User: How can a nanobody grip a site where greasy helical side chains sit among lysines and arginines, bordered by loops and strands? The target is a DUF3990 domain-containing protein from Prevotella.

Target sequence: MKLYHGTNIGFTDINLSVCRPNKDFGQGFYLTEIKRQALLMAIRRCAFTQKGTPIVQTYDFNEAFLSSQSLNVKIFDGVSKEWAQFIYDNRLGKKRNEKEYDIVVGPVADDGVVYQLNLFRQQLITIEQLVRELTYKKLNNQYCFLTGEAIATLQRV

Starting nanobody: QVQLQESGGGLVQAGGSLRLSCTTSGLTSIIEIMSWFRQAPGEEREFVGAIIVEDGITDYADSVKGRFTISRDNAKNTFYLQMNSLKTEDTAVYYCAAKVYRPGNPDLGYWYWGQGTQVTVSS

Here is the predicted structure of the unmutated complex.
């Protein structure tokens, strides 16, 4: 399958140590299967940094790795309490001790998701209310590659 | 295969408005993104804003957000940068640039650049 990465400055080697911490699934390399989302991300990175140009990098990825015994893979099948708690812990909670997974796949958190997470953090809504609010959103998946072993499954095309 | 021509630059007082045009020609159906960049003397070129051609979604640098607007006139093969509430800091050469689709390219395209148009904002 094809996976896309939107950025403002191109690179040849993926360096996990410079990836931003406290993202939805942790510090990793984030890809989408939807080219248009990568184009939008590339523009947003240019807008924020005011540097570079919108760039989309393409990778071949063998889906068989998602069910491989050689990798620890977590797949969230849509919005759930488990997914909501996982992104909360990574984005806002900082309580993860070690990387459990090589690859995490699940719904993208957008600005509306971030707003609802902030309400949950402030104890203004329950986790059940959070999941109910987010279930009405049509969210696309993101693919997070968290380890060097995971990165090795990507082939730049 | 894509040619870009900027126009509409000039001298304007601070607080004024100016509209830049980017006329496209050649194989324009492969343009995915139209962007505006600017470069002041002695500075690096910086991103101003972009439009995704397919659906018209735009985004802008924080320094111009709310003041600058990108639009398109399909009948004229022209993209516009409407610049309002201009500041002396907006003084630069403005470039339009097009990212085109190229099948089989791992980085999904190539950029074509215009020659630039000068905008000068006086106090």
């Amino acid at each position: 399958m094809k996976l896309y990465h939107g950025t403002n400055i191109g690179f040849t080697d993926i360096n996990l140590s410079v990836c931003r911490p406290n993202k939805d699934f942790g510090q990793g390399f984030y890809l989408t299967e939807i080219k248009r989302q990568a184009l939008l991300m590339a523009i947003r990175r240019c807008a924020f940094t005011q540097k570079g140009t919108p760039i989309v990098q393409t990778y071949d990825f063998n889906e068989a790795f998602l069910s491989s015994q050689s990798l620890n893979v977590k797949i969230f099948d849509g919005v759930s309490k488990e997914w909501a708690q996982f992104i909360y812990d990574n984005r806002l909670g900082k309580k993860r001790n070690e990387k459990e997974y090589d690859i995490v796949v699940g719904p993208v958190a957008d600005d509306g998701v971030v707003y609802q997470l902030n309400l949950f953090r402030q104890q203004l809504i329950t986790i059940e209310q959070l999941v109910r609010e987010l279930t009405y959103k049509k969210l696309n998946n993101q693919y997070c590659f968290l380890t060097g072993e995971a990165i090795a499954t990507l082939q730049r095309v | 295969q894509v040619q870009l021509q900027e126009s509409g630059g000039g001298l304007v007082q601070a607080g004024g408005s100016l509209r830049l045009s980017c006329t496209t020609s050649g194989l324009t159906s492969i343009i995915e993104i139209m962007s505006w960049f600017r470069q002041a003397p002695g500075e690096e070129r910086e991103f101003v804003g972009a439009i995704i051609v397919e659906d018209g979604i735009t985004d802008y640098a924080d320094s111009v957000k709310g003041r600058f607007t990108i639009s398109r006139d399909n009948a004229k093969n022209t993209f516009y940068l409407q610049m309002n509430s201009l500041k002396t800091e907006d003084t630069a050469v403005y470039y339009c640039a097009a990212k085109v689709y190229r099948p089989g390219n791992p980085d999904l395209g190539y950029w074509y650049w215009g020659q630039g148009t000068q905008v000068t904002v006086s106090s």

Advisor: It has to cover nonpolar surface while leaving nearby charges paired or in water. Every structure and binding outcome here is computed, not measured. Numbering runs sequentially along each chain, with no antibody scheme.

User: The binder's E32, in CDR1, forms a salt bridge with target K35. What does E32N do?

Advisor: Predicted binding is far weaker, and the mutant has no reliable docked position. Asparagine is shorter and uncharged, so the lost ion pair is the likely cause.

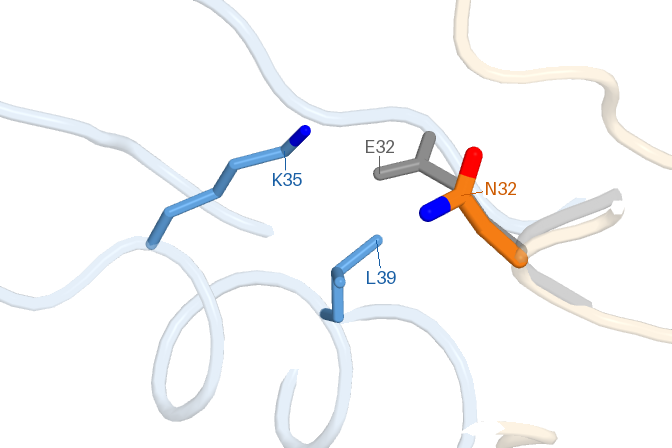
E32N overlaid on the parent's pose near target K35 and L39, with the old side chain gray, the new one orange and target residues blue. Here and below, any dashes link polar atoms that lie close in one sampled model; the text counts only contacts that most of the models share.

User: What about Y101R with G109Q, in CDR3? Y101 grazes target K35, and G109 has no stable contact.

Advisor: The predicted effect is positive, so both enter the parent sequence, the running best. R101 makes no lasting contact, while Q109 just reaches target V56. That extra reach may help, but such light contacts explain little.

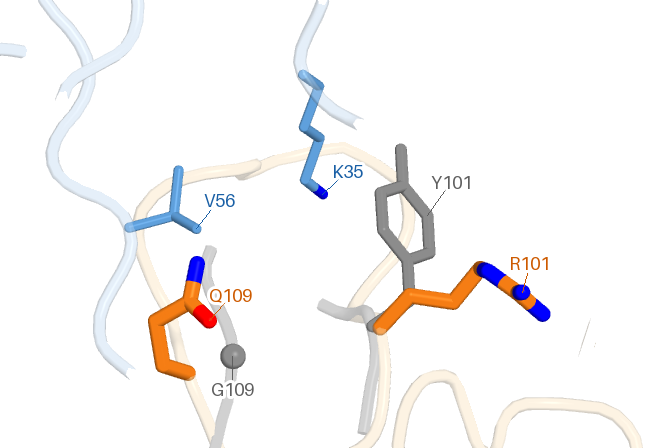
G109Q and Y101R, with target K35 and V56.

User: And I52Q with Q109F? I52, in CDR2, rests against target L40 and I43, while Q109 brushes V56.

Advisor: The predicted effect is strongly negative, with no trustworthy pose. A polar amide may suit that nonpolar helix face poorly, or the rigid ring at 109 may not fit.

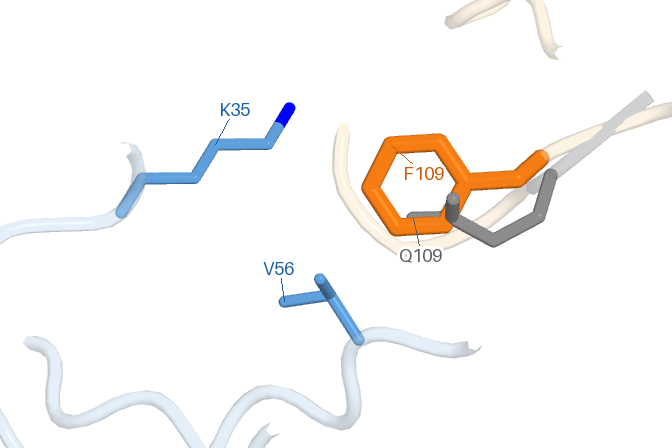
Q109F overlaid on the parent's pose, near target K35 and V56.

User: CDR2's I57 skims target R36 and L40, and CDR3's K99 lies against target L39. How does I57T with K99L fare?

Advisor: Predicted binding is stronger, and both are kept. T57 lightly touches target L40, and L99 target L39 and P54. The binder's I52 gains target L39 and its D107 pairs with target K2, although framework E46 and F47 lose hydrogen bonds to target Q50. Removing a positive charge beside nonpolar surface plausibly helps, but neither substitution is isolated.

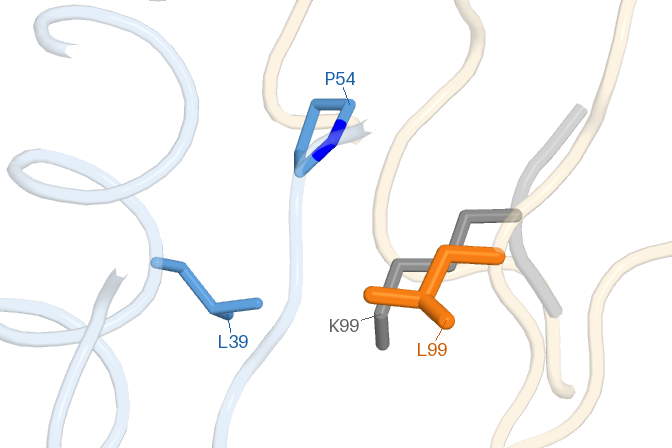
K99L, with target L39 and P54.

User: What of E54D with W111L? CDR2's E54 grazes target R36. CDR3's W111 covers target T53 and P54 and hydrogen-bonds to the P54 backbone.

Advisor: Predicted binding is essentially unchanged, so the parent sequence stays. D54 loses contact, L111 holds only target T53, and the binder's I33 picks up target P54. The tryptophan's hydrogen bond appears dispensable, perhaps because that packing compensates.

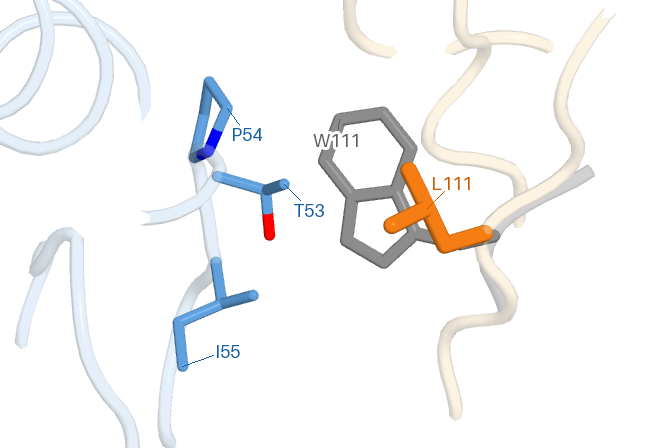
W111L, with target T53, P54 and I55.

User: Suppose I52Y comes with W111Q. I52 now sits against target L39, L40 and I43, and W111 still covers T53 and P54.

Advisor: Predicted binding becomes much weaker, and no dependable complex emerges. Tyrosine may be too bulky for the helix face, though glutamine at 111 could contribute.

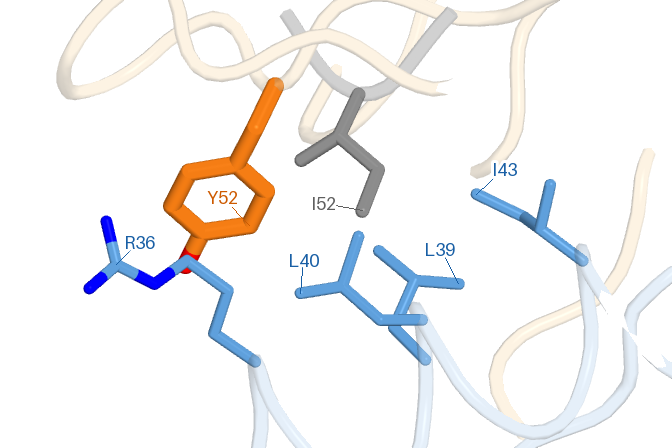
I52Y, with target R36, L39, L40 and I43.

User: How about E54I with Q109Y? E54 brushes target R36, and Q109 now hydrogen-bonds to the backbone of target V56.

Advisor: This mutant has a large negative predicted effect and no convincing pose. It removes an acid near an arginine and replaces a flexible amide with a bulky ring. Either could be responsible.

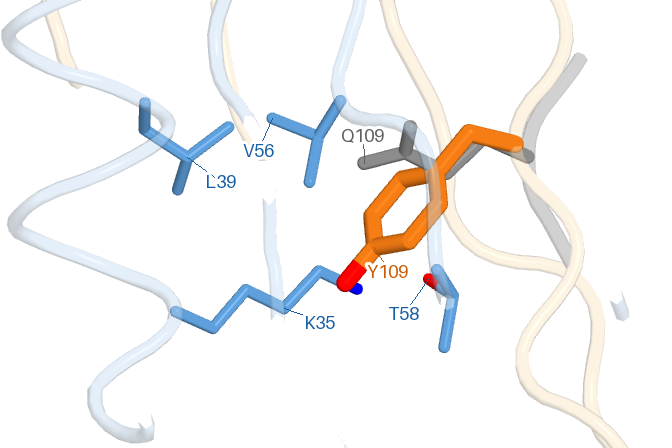
Q109Y overlaid on the parent's pose, near target K35, L39, V56 and T58.

User: CDR2's D59 lightly touches target I43, R44 and A47, and the backbone of CDR3's P106 hydrogen-bonds to target K35. What follows from D59I with P106W?

Advisor: Far weaker binding is predicted, and the docking is uncertain. Proline may hold the loop in shape for that bond, and aspartate may complement the nearby arginine, but their roles can't be separated.

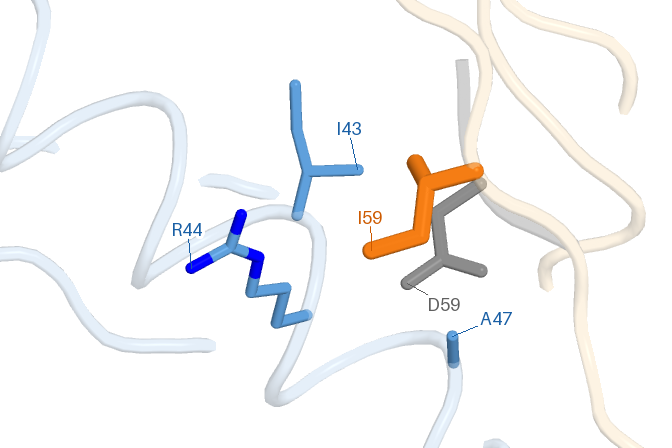
D59I, with target I43, R44 and A47.

User: The binder's V100, in CDR3, has no regular contact with the target. Does V100A matter?

Advisor: Yes, the predicted effect is positive, and it joins the parent sequence. A100 makes no stable contact either, but the binder's E32 now also leans on target L39. A smaller side chain may let the neighboring loops settle differently.

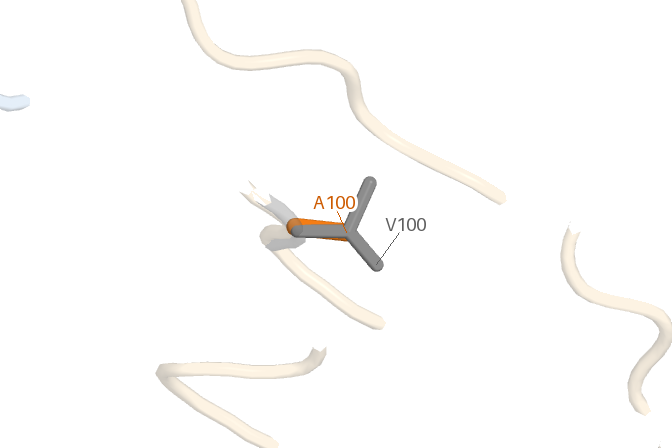
V100A, with no target residue close enough to draw.

User: What if Q109Y is paired with W111L? The old residues hydrogen-bond to the backbones of target V56 and P54 respectively, and W111 covers T53 and P54.

Advisor: Predicted binding stays about level, and neither is kept. The pose shifts, however. Y109 hydrogen-bonds to target K35 and the P54 backbone and packs against L39, P54 and V56, while L111 meets target I43, C46 and P54. The binder's E32 loses its salt bridge. Tyrosine can apparently fit in a different arrangement, with gains offsetting losses.

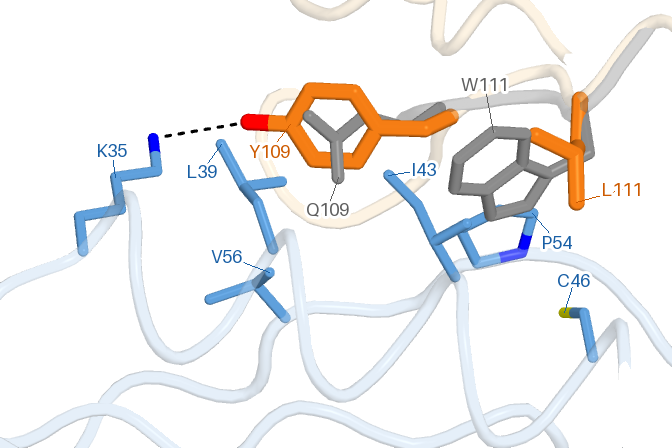
Q109Y and W111L, with the old binder overlaid on the new pose near target K35, L39, I43, C46, P54 and V56.

User: L99 skims target L39 and P54, and R101 grazes target K35. What happens with L99I and R101Y?

Advisor: The predicted effect is negative. I99 packs against target P54, and Y101 rests on target K35 and hydrogen-bonds to it, while the binder's W111 loses its backbone bond. That bond seemed dispensable earlier, so the contacts leave the decline unexplained.

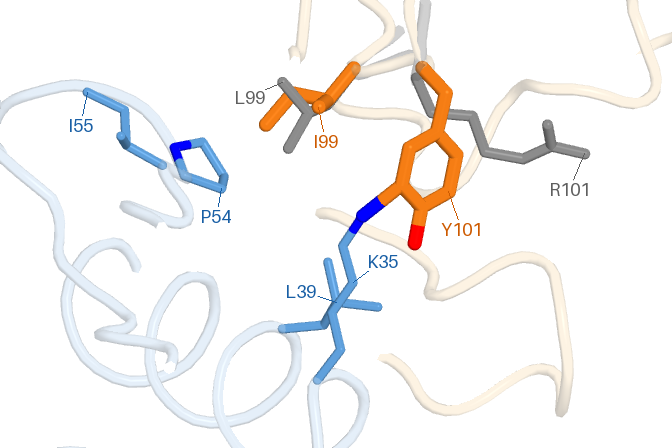
L99I and R101Y, with target K35, L39, P54 and I55.

User: And S35P with Q109H? The binder's S35, ending CDR1, brushes target P54, and Q109 bonds to the target's V56 backbone.

Advisor: Predicted binding is much weaker, without a credible pose. Proline lacks a backbone NH and could disturb the nanobody's strand, or histidine may fit poorly at 109.

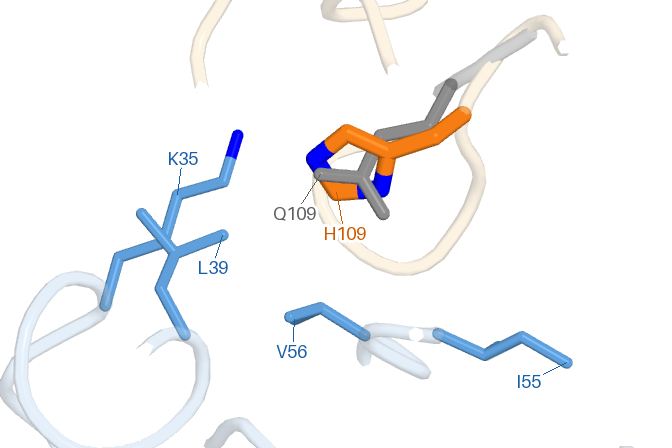
Q109H overlaid on the parent's pose, near target K35, L39, I55 and V56.

User: What about I30L with W111T? CDR1's I30 has no lasting contact, while W111 covers target T53 and P54 and bonds to the latter's backbone.

Advisor: Stronger binding is predicted, and both carry forward. L30 still has no stable contact, and T111 only grazes target T53 and P54. The binder's F47 loses target P54, and Q109 loses its bond to target V56. These losses don't explain the gain, but they suggest neither backbone bond is essential.

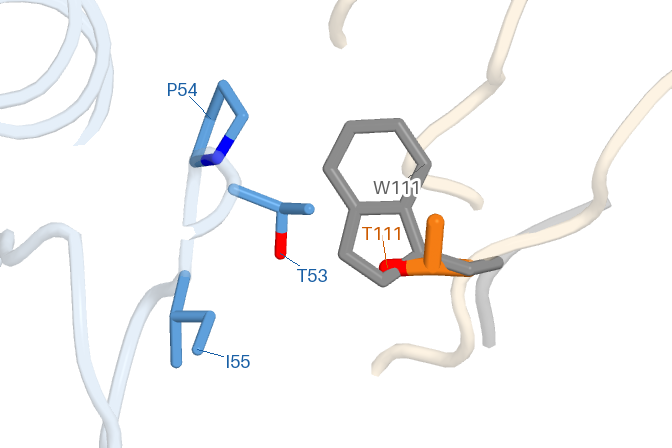
W111T, with target T53, P54 and I55.

User: Consider E54I with D107Y. E54 skims target R36. CDR3's D107 lies against target K2 and T58, with a salt bridge to K2 and a backbone hydrogen bond to T58.

Advisor: The predicted effect is neutral, so the parent sequence stands. I54 still grazes target R36. Y107 gives up the salt bridge but keeps the packing and backbone bond and adds target V157, which may compensate. Tolerance of E54I here casts suspicion on Q109Y in their earlier pairing, though the background differs.

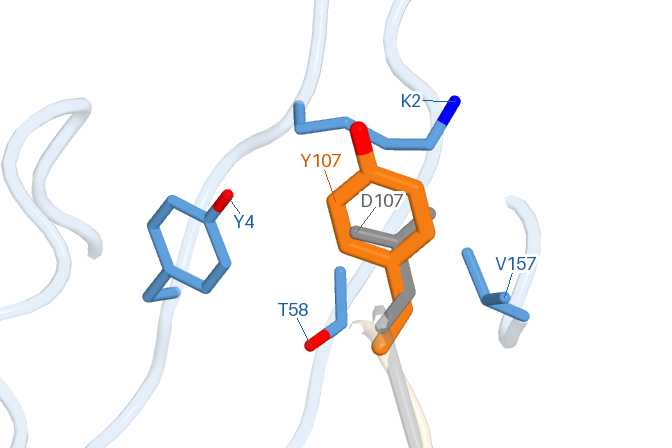
D107Y, with target K2, Y4, T58 and V157.

User: The binder's own T58, in CDR2, just reaches target I43. What does T58N change?

Advisor: Predicted binding hardly moves, and it isn't adopted. N58 makes the same glancing contact, so either small polar residue seems adequate.

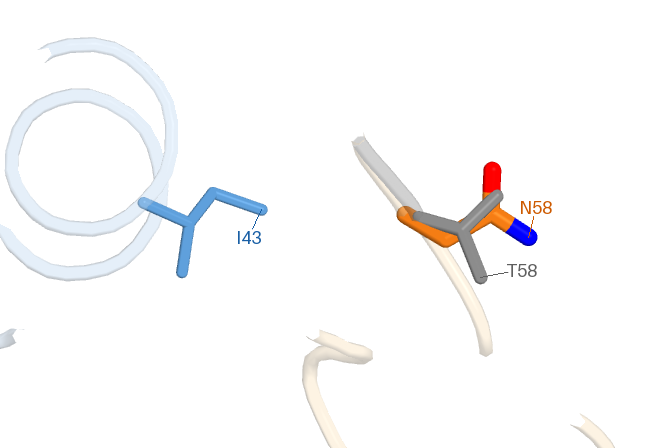
Binder T58N, with target I43.

User: And I52V with R101K? I52 contacts target L39, L40 and I43, and R101 brushes target K35.

Advisor: There is no clear change in predicted binding, and the parent sequence is retained. V52 keeps target L39 and I43, the binder's T57 takes over L40, and K101 still grazes target K35. Both substitutions preserve the original chemistry, which probably explains the tolerance.

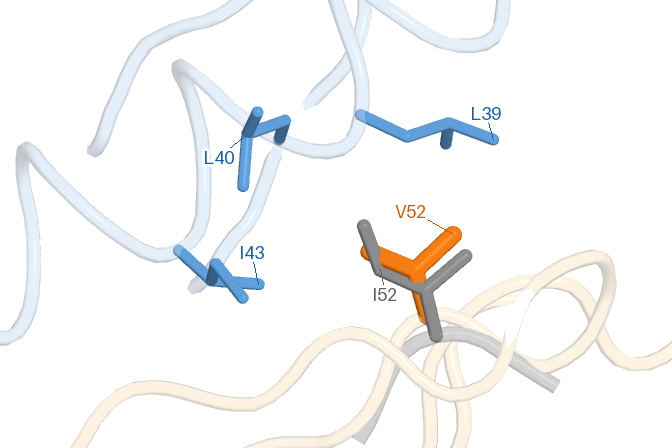
I52V, with target L39, L40 and I43.

User: How does D107E fare, given D107's packing on target K2 and T58, salt bridge to K2 and backbone bond to T58?

Advisor: Predicted binding is about the same, so aspartate stays. E107 loses the salt bridge, packs against target K2 and Y4, and hydrogen-bonds to Y4. The backbone bond to target T58 survives with each residue tried, so it may matter more than the side chain.

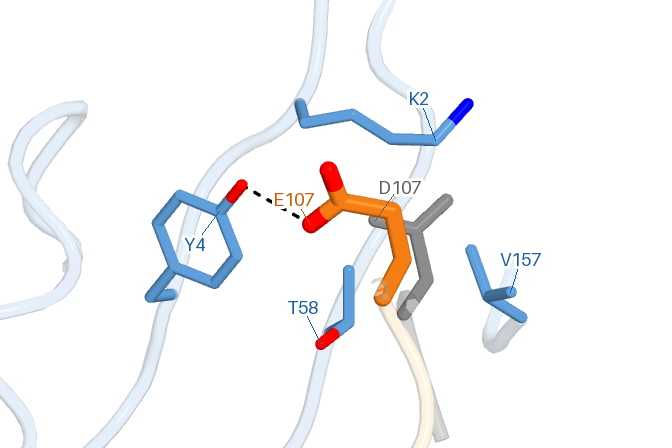
D107E, with target K2, Y4, T58 and V157.

User: Which design is best overall?

Advisor: The one carrying I30L, I57T, K99L, V100A, Y101R, G109Q and W111T. Its predicted binding is far stronger than at the start, with a confidently modelled interface.

Final nanobody: QVQLQESGGGLVQAGGSLRLSCTTSGLTSLIEIMSWFRQAPGEEREFVGAIIVEDGTTDYADSVKGRFTISRDNAKNTFYLQMNSLKTEDTAVYYCAALARRPGNPDLQYTYWGQGTQVTVSS

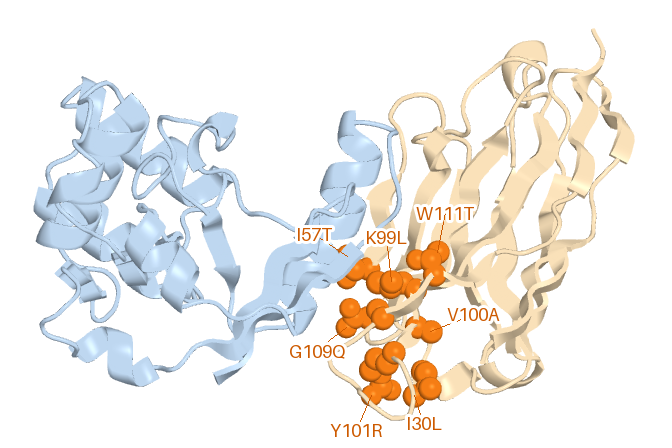
The final complex, with the target pale blue, the binder pale orange and side chains that differ from the start as orange spheres.

User: So what does this target want from a binder?

Advisor: The predictions favor compact nonpolar side chains at binder positions 33, 50 and 52 over target L39, L40 and I43, flanked by acids: E32 for target K35 and D55 for target R36. Framework aromatics F37, F47 and W113 cover target C46, A47, T53 and P54. In CDR3, the backbones of P106 and D107 bond to target K35 and T58, and L108 meets target V157. Of these binder positions, only 32 and 107 are changed alone: the first favors its acid, while the second is permissive.

The favored CDR3 has leucine at 99, alanine at 100, a basic residue at 101, glutamine at 109 and threonine at 111. Avoid asparagine at 32. On the less certain evidence of paired substitutions, be wary of polar or bulky residues at 52, proline at 35, D59I with P106W, and rings at 109, which are tolerated only in a shifted pose.